# Mutations in a minibinder against the ribonuclease P protein

A phenylalanine projecting from a helix marks this site on the target, the protein component of ribonuclease P from Bacillales. Beside it lie β-strands bearing tyrosine, valine and isoleucine, edged by arginines and lysines. All structures were computer models, and each effect on binding was predicted from them rather than measured.

Target sequence: MKRTYRLRNRRDFASVFKYGKSTANRYFVLYVLNKREEGSVRIGISVSKKVAKRAVDRNRVKRLVKEVVRQWIGQLPDGVDLIIIARKAAVGLNYRQTEQQLVHVFKKARLDVRDSDAPKR

Starting binder, 89 residues: QDEEEEAALKAIARRLMSEAVEEVEKAKGKGFFFDDDDDGSSGLVEVMIILFQKYNDYLNDIEDESDESLERIIRVFQREKRKFFAALQ

The two are predicted to dock like this:
Amino acid sequence: MKRTYRLRNRRDFASVFKYGKSTANRYFVLYVLNKREEGSVRIGISVSKKVAKRAVDRNRVKRLVKEVVRQWIGQLPDGVDLIIIARKAAVGLNYRQTEQQLVHVFKKARLDVRDSDAPKR
Amino acid sequence: QDEEEEAALKAIARRLMSEAVEEVEKAKGKGFFFDDDDDGSSGLVEVMIILFQKYNDYLNDIEDESDESLERIIRVFQREKRKFFAALQ
């Protein structure tokens, strides 16, 4: 995910947690802060050591989430900060499963996104 | 019955908030806790970061919860957090 779409500092992260609306499913928790400002969407991804003890496992989850979100970033509204938090169940998902569960939790947050596997001909 | 469950969740949320405040006070000292002086280094920002970690750790420890139950827990926690930080003003 490009640096311009990254939630970059602790203050902004804290603001999303402080003021954002939350939703969840078994796999992910999502915090959404609509700043009502111009500017690109910014996304933070959190995978704690409690979710996956080894750094390689945490980095895999982060990479899959980043790849899924990168496919959708243009569909997300401007002026929104997001935090995506992986739960234990998200460890071991493949790309397709990760996408399905992220689509589900984003839809619950009223951020409808399309599956990256595009419409059939 | 729902009132008893909500009261228990409020108590958990308040405990986690007290722990987060205490951790920051130990690290920064009381005099600097509420200063709004540096970008990303204020005591309130640090309390938020630690509280975020504590809430998510709690949510990761609960098992066999429906999506609705999980969202209700998060809603109670967010409400208690907002009350706490509003009272500091």

The starting binder met the target mainly through helices 2 and 3, with its Met48, Leu51, Phe52 and Tyr55 gathered around target Phe17. Each mutant was made from the running best and compared with it.

## Isoleucine 49 to serine

Mutating isoleucine 49 to serine was predicted to impair binding. The isoleucine, in binder helix 2, had rested against target Arg10, Phe13 and Ala14, whereas serine made no lasting contact. A small polar side chain probably could not cover this surface, and the starting design was kept.

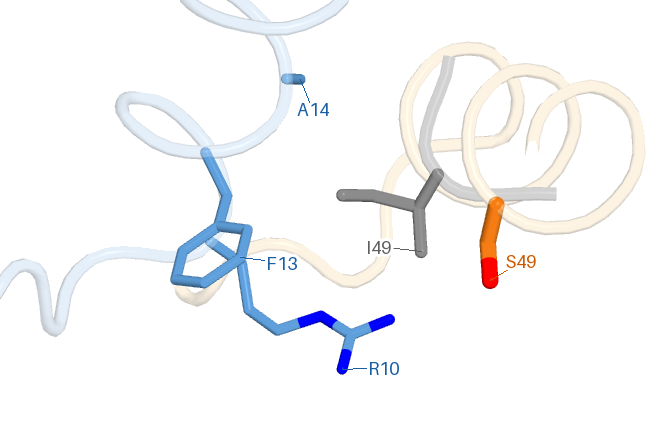
Isoleucine 49 to serine, with the old side chain gray, the new one orange, and target Arg10, Phe13 and Ala14 blue. Dashes in these pictures mark polar contacts in a single prediction; a bond that most other predictions lack is treated as absent in the text.

## Asparagine 56 to methionine and leucine 70 to phenylalanine

With asparagine 56 changed to methionine and leucine 70 to phenylalanine, predicted affinity decreased. Both kept their neighbors, while Met56 in helix 2 added target Tyr31 and Phe70 in helix 3 added target Val29. However, binder Phe52 lost target Tyr31 and Ile83, and binder Leu59 lost its backbone hydrogen bond to target Arg87. The larger residues may have displaced existing packing, and neither was retained.

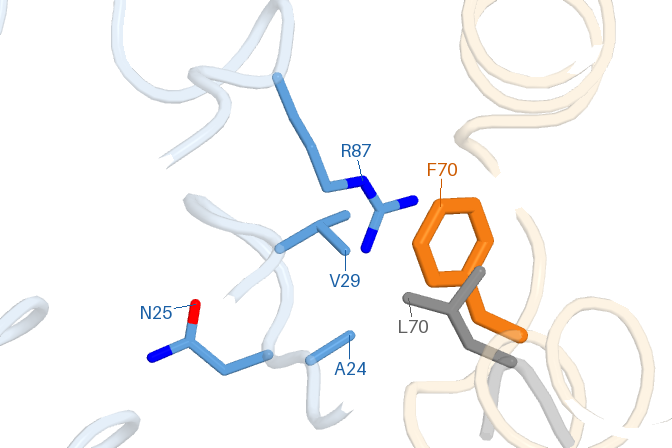
Leucine 70 to phenylalanine, with target Ala24, Asn25, Val29 and Arg87.

## Phenylalanine 52 to aspartate and arginine 82 to glutamine

Changing phenylalanine 52 to aspartate and arginine 82 to glutamine was strongly disfavored by the calculation, and the mutant was dropped. It could not be placed reliably on the target. In helix 2, Phe52 had contacted target Phe13, Phe17, Tyr31, Ser46, Ile83 and Ile85, while Arg82 in helix 3 had no stable partner. Putting a charge into that mostly hydrophobic patch was the likelier cause.

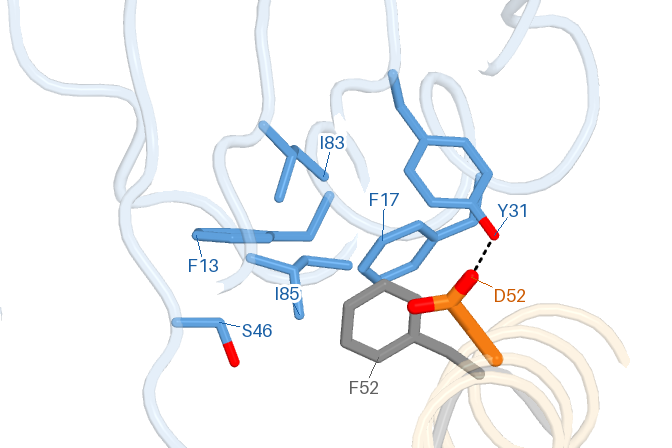
Phenylalanine 52 to aspartate, with target Phe13, Phe17, Tyr31, Ile83 and Ile85.

## Valine 45 to tyrosine

The modelled interface deteriorated on mutating valine 45 to tyrosine. The valine, in helix 2, had touched target Arg10 and Arg11, but tyrosine kept only Arg11, and binder Phe52 lost target Phe13 and Ser46. Although binder Asn60 gained a hydrogen bond to the backbone of target Lys88, the bulky ring may have shifted the helix. Valine stayed.

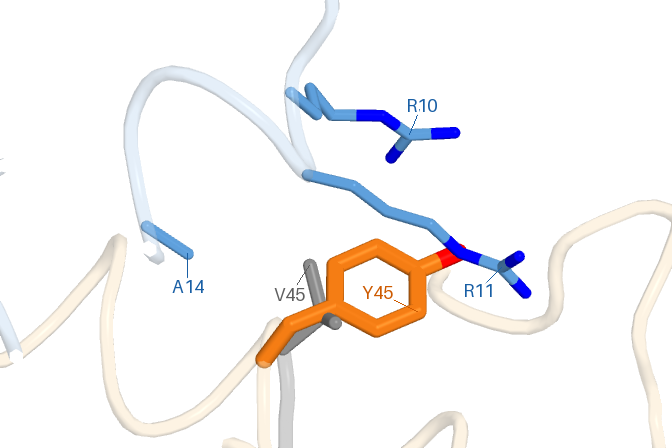
Valine 45 to tyrosine, with target Arg10, Arg11 and Ala14.

## Phenylalanine 52 to tyrosine and arginine 82 to glutamine

Phenylalanine 52 to tyrosine, combined with arginine 82 to glutamine, was computed to be unfavorable and was not kept. The tyrosine hydrogen-bonded to target Ser46 but lost target Phe13 and Tyr31, and the new glutamine had no consistent contact. Because the aspartate mutant also carried Gln82, the milder loss here suggested that the patch tolerated an aromatic ring better than a charge.

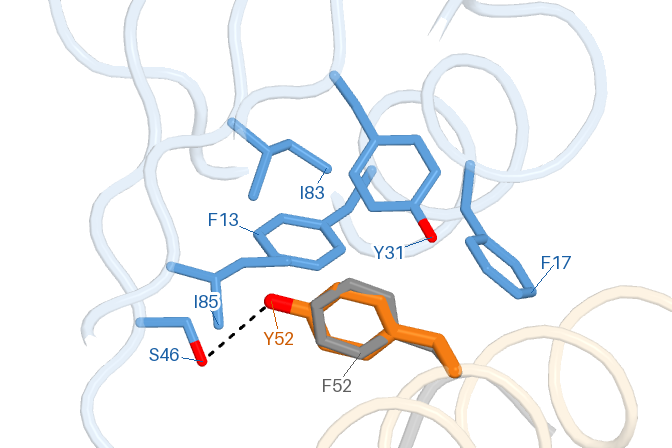
Phenylalanine 52 to tyrosine, with target Phe13, Phe17, Tyr31 and Ser46.

## Isoleucine 49 to lysine and isoleucine 74 to methionine

Predicted affinity decreased sharply when isoleucine 49 was changed to lysine and isoleucine 74 to methionine. Like serine, lysine lost the packing against target Arg10, Phe13 and Ala14, and the target's arginines may also have repelled it. In helix 3, Met74 exchanged target Val29 for Ser22, Thr23 and Ala24, while hydrogen bonds to the backbone of target Phe17 and Lys18 disappeared. The two effects could not be separated, and both mutations were discarded.

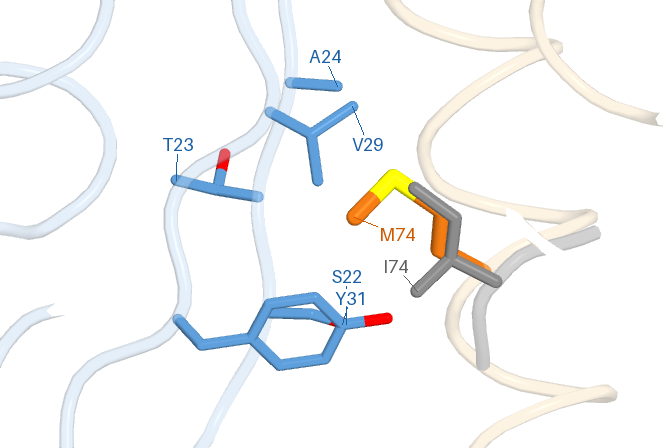
Isoleucine 74 to methionine, with target Ser22, Thr23, Ala24 and Val29.

## Leucine 51 to phenylalanine

Mutating leucine 51 to phenylalanine was predicted to impair binding severely. The leucine, in helix 2, had lain against target Phe17, and the mutant gave no trustworthy model of the complex. With other binder side chains already surrounding Phe17, there may have been no room for another ring. The starting design remained the running best.

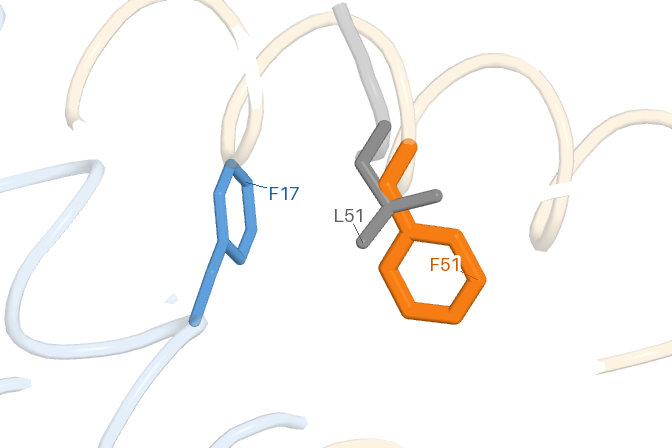
Leucine 51 to phenylalanine, with target Phe17.

## Aspartate 39 to asparagine and asparagine 60 to valine

With aspartate 39 changed to asparagine and asparagine 60 to valine, the modelled interface improved. Asn60 in helix 2 had only grazed the target, whereas valine packed against target Val51 and Arg87, and binder Asn56 gained a hydrogen bond to target Tyr31. Binder loop residue 39 gave up its salt bridge to target Arg11, as did binder Asp61 with target Lys50. Nonpolar packing plausibly outweighed these losses, though neither mutation was tested alone. This mutant became the running best.

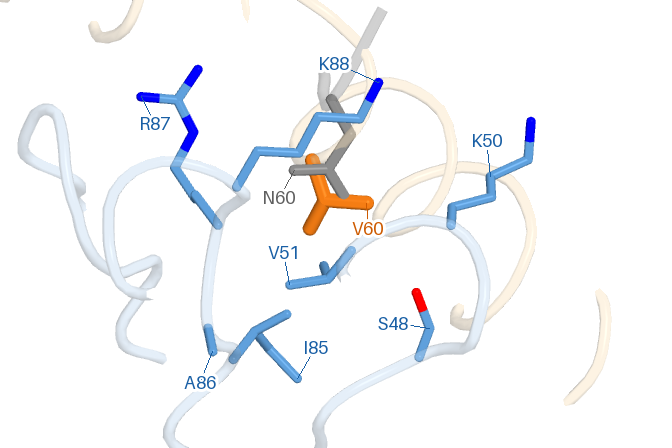
Asparagine 60 to valine, with target Ser48, Val51, Ala86, Arg87 and Lys88.

## Aspartate 67 to serine and phenylalanine 85 to tyrosine

Aspartate 67 to serine with phenylalanine 85 to tyrosine, both in helix 3, was computed to be highly unfavorable. Serine, like the aspartate, only brushed the target near Asn25 and Lys108, and either ring at position 85 rested on target Lys18. Elsewhere, binder Met48 lost target Ala14 and Lys18, although other contacts formed. Removing a negative charge near Lys108 may have mattered, but the contacts did not explain so large a loss. The pair was set aside.

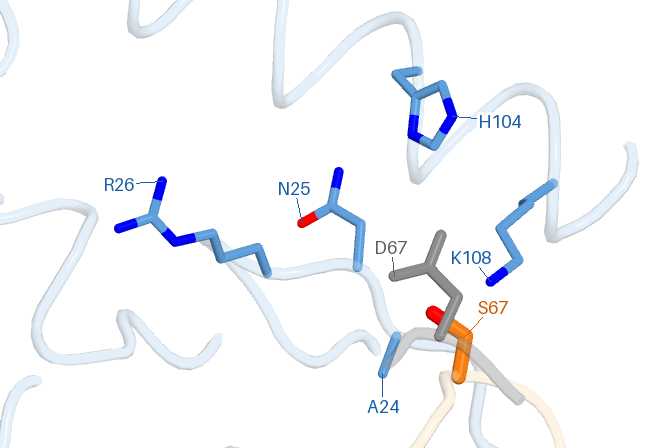
Aspartate 67 to serine, with target Asn25, Arg26, His104 and Lys108.

## Glutamine 78 to methionine and phenylalanine 85 to tyrosine

Predicted affinity increased when glutamine 78 was changed to methionine and phenylalanine 85 to tyrosine. Gln78 in helix 3 had hydrogen-bonded to the backbone of target Gly20. Methionine instead packed against target Phe17 and Tyr31, a plausible fit for a flexible nonpolar chain. Binder Tyr85 stayed on target Lys18, and binder Asp67 regained a salt bridge to target Lys108. Neither mutation's contribution was isolated, and both entered the running best.

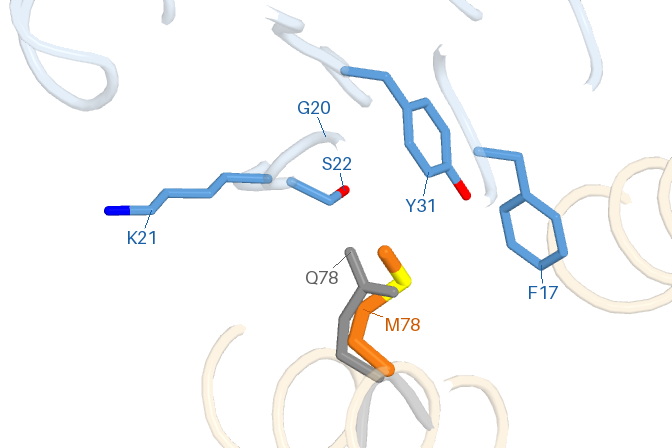
Glutamine 78 to methionine, with target Phe17, Gly20, Ser22 and Tyr31.

## Glutamate 46 to glutamine and tyrosine 85 to aspartate

Changing glutamate 46 to glutamine and tyrosine 85 to aspartate made the modelled interface deteriorate greatly. Position 46 in helix 2 lost its salt bridge to target Arg10, and binder Met78 lost target Phe17. The aspartate formed a salt bridge with target Lys18, which apparently did not compensate for the lost charge pair, the lost ring or both. Neither mutation was kept.

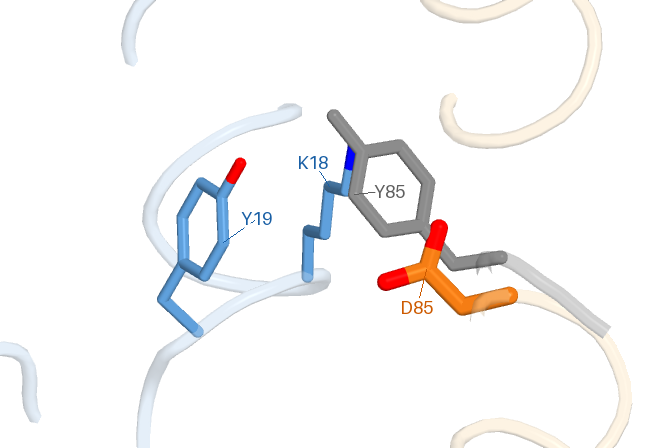
Tyrosine 85 to aspartate, with target Lys18 and Tyr19.

## Leucine 51 to methionine and phenylalanine 52 to tryptophan

Leucine 51 to methionine with phenylalanine 52 to tryptophan was heavily disfavored by the calculation and was dropped. Methionine still touched target Phe17, and tryptophan kept target Phe17, Tyr31 and Ile83 while adding Phe13 and Ile85. These contacts did not account for the result, although the larger ring might have strained the fit.

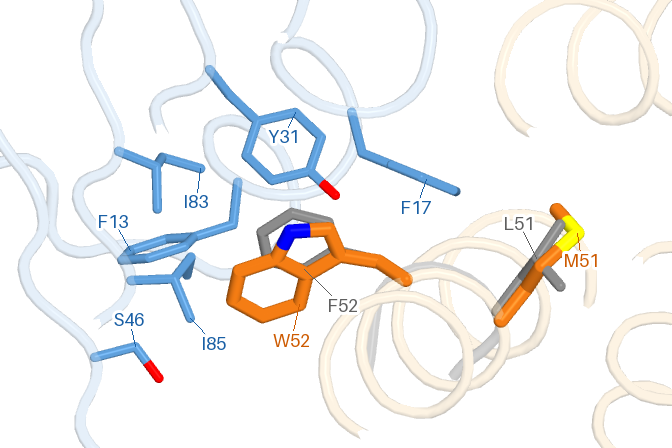
Leucine 51 to methionine and phenylalanine 52 to tryptophan, with target Phe13, Phe17, Tyr31, Ile83 and Ile85.

## Phenylalanine 52 to isoleucine and leucine 59 to phenylalanine

Mutating phenylalanine 52 to isoleucine and leucine 59 to phenylalanine was predicted to impair binding greatly, and left the binder's position uncertain. Its Phe52 had covered target Phe17, Tyr31 and Ile83, while Leu59, further along helix 2, had touched target Val29. Removing bulk at one point and adding it at another may have spoiled the helix's fit. The running best was unchanged.

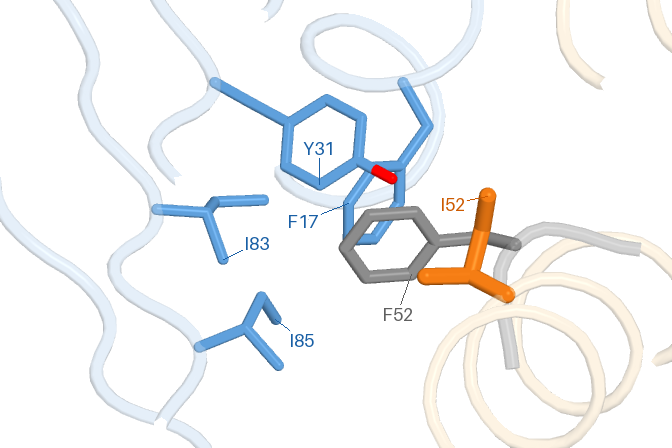
Phenylalanine 52 to isoleucine, with target Phe17, Tyr31, Ile83 and Ile85.

## Phenylalanine 52 to tyrosine and isoleucine 74 to tyrosine

With phenylalanine 52 and isoleucine 74 both changed to tyrosine, predicted affinity decreased steeply, and no dependable bound structure emerged. In the running best, Ile74 lay along target Ser22, Thr23 and Ala24, where a ring may not have fitted. The hydroxyl at binder position 52 may also have been costly to bury. Both mutations were discarded.

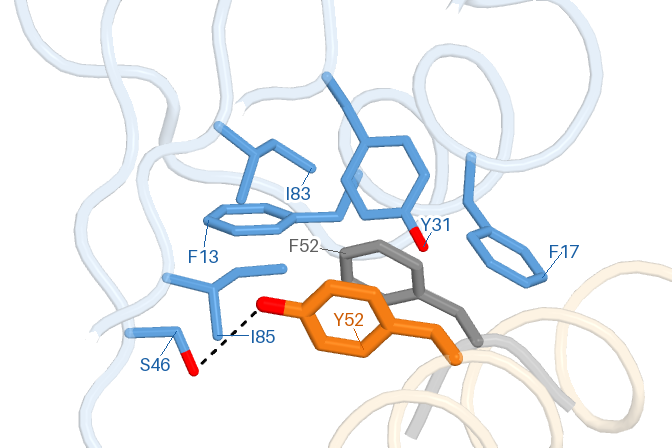
Phenylalanine 52 to tyrosine, with target Phe13, Phe17, Tyr31, Ile83 and Ile85.

## Glutamate 46 to glutamine and isoleucine 62 to aspartate

Glutamate 46 to glutamine with isoleucine 62 to aspartate was computed to be very unfavorable and was not retained. The model was too uncertain to show new contacts. Glutamine again removed the charge paired with target Arg10. Binder Ile62 had made a backbone hydrogen bond to target Arg87, which aspartate might have disturbed by reshaping its loop.

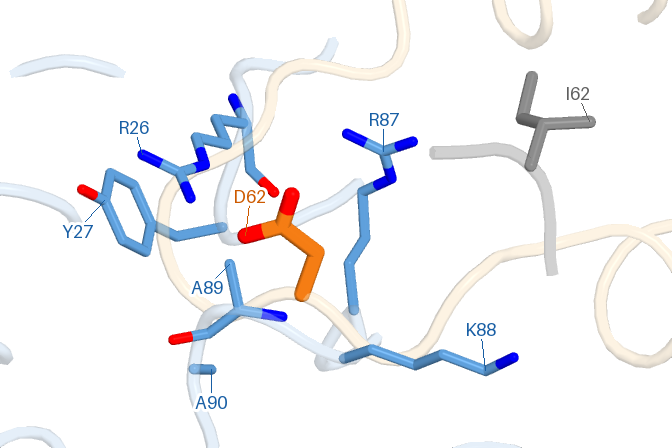
Isoleucine 62 to aspartate, superimposed on the earlier design's pose, with target Arg26, Tyr27, Arg87 and Lys88.

## Glutamate 71 to aspartate

Mutating glutamate 71 to aspartate, in helix 3, was predicted to improve binding. The shorter side chain kept the salt bridge to target Lys108 but lost its hydrogen bond and packing with target Thr23, and binder Met78 lost target Phe17. The contacts alone did not explain the gain, though a less flexible acid may have been easier to fix in place. The mutation was carried forward.

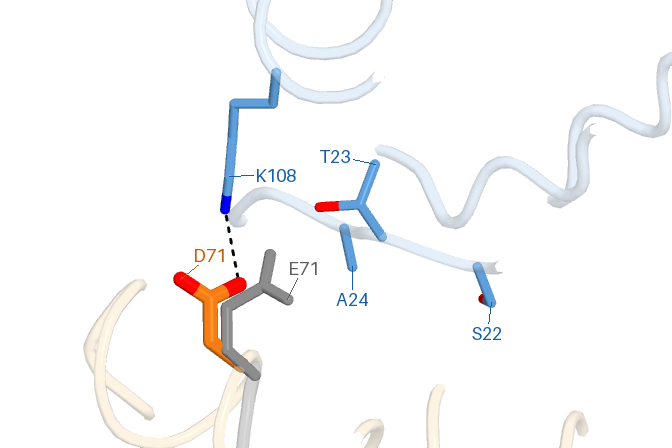
Glutamate 71 to aspartate, with target Ser22, Thr23, Ala24 and Lys108.

## The final design and what the predictions favored

This last mutant was the overall best, with predicted binding far better than at the start. It combined aspartate 39 to asparagine, asparagine 60 to valine, glutamate 71 to aspartate, glutamine 78 to methionine and phenylalanine 85 to tyrosine.

Final binder: QDEEEEAALKAIARRLMSEAVEEVEKAKGKGFFFDDDDNGSSGLVEVMIILFQKYNDYLVDIEDESDESLDRIIRVFMREKRKFYAALQ

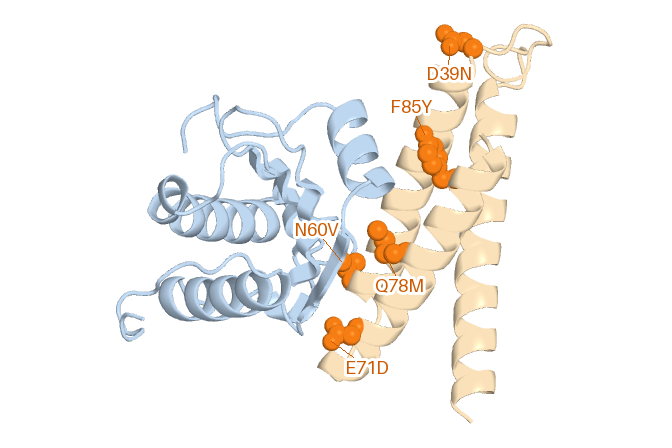
The final complex, with the target pale blue, the binder pale orange and side chains differing from the start as orange spheres.

The predictions favored a closely fitted nonpolar center on the binder: Phe52 against target Phe13, Phe17, Tyr31 and Ile83, supported by aliphatic residues at binder positions 45, 49 and 51. Extending this surface with Val60 against target Val51 and Arg87, and Met78 against target Tyr31, was also favored, each within a pair of mutations.

At the basic rim, the preferred binder placed Glu46 opposite target Arg10, the shorter Asp71 opposite target Lys108, and an aromatic residue 85 against target Lys18. Its residues 59 and 62 made backbone hydrogen bonds to target Arg87.

The calculations argued against polar or charged residues at binder position 49 and against rings at 45 and 51. Every mutant that replaced Phe52, neutralized Glu46 or Asp67, or put a ring at binder position 59, 70 or 74 was also disfavored, although each carried a second mutation that may have contributed.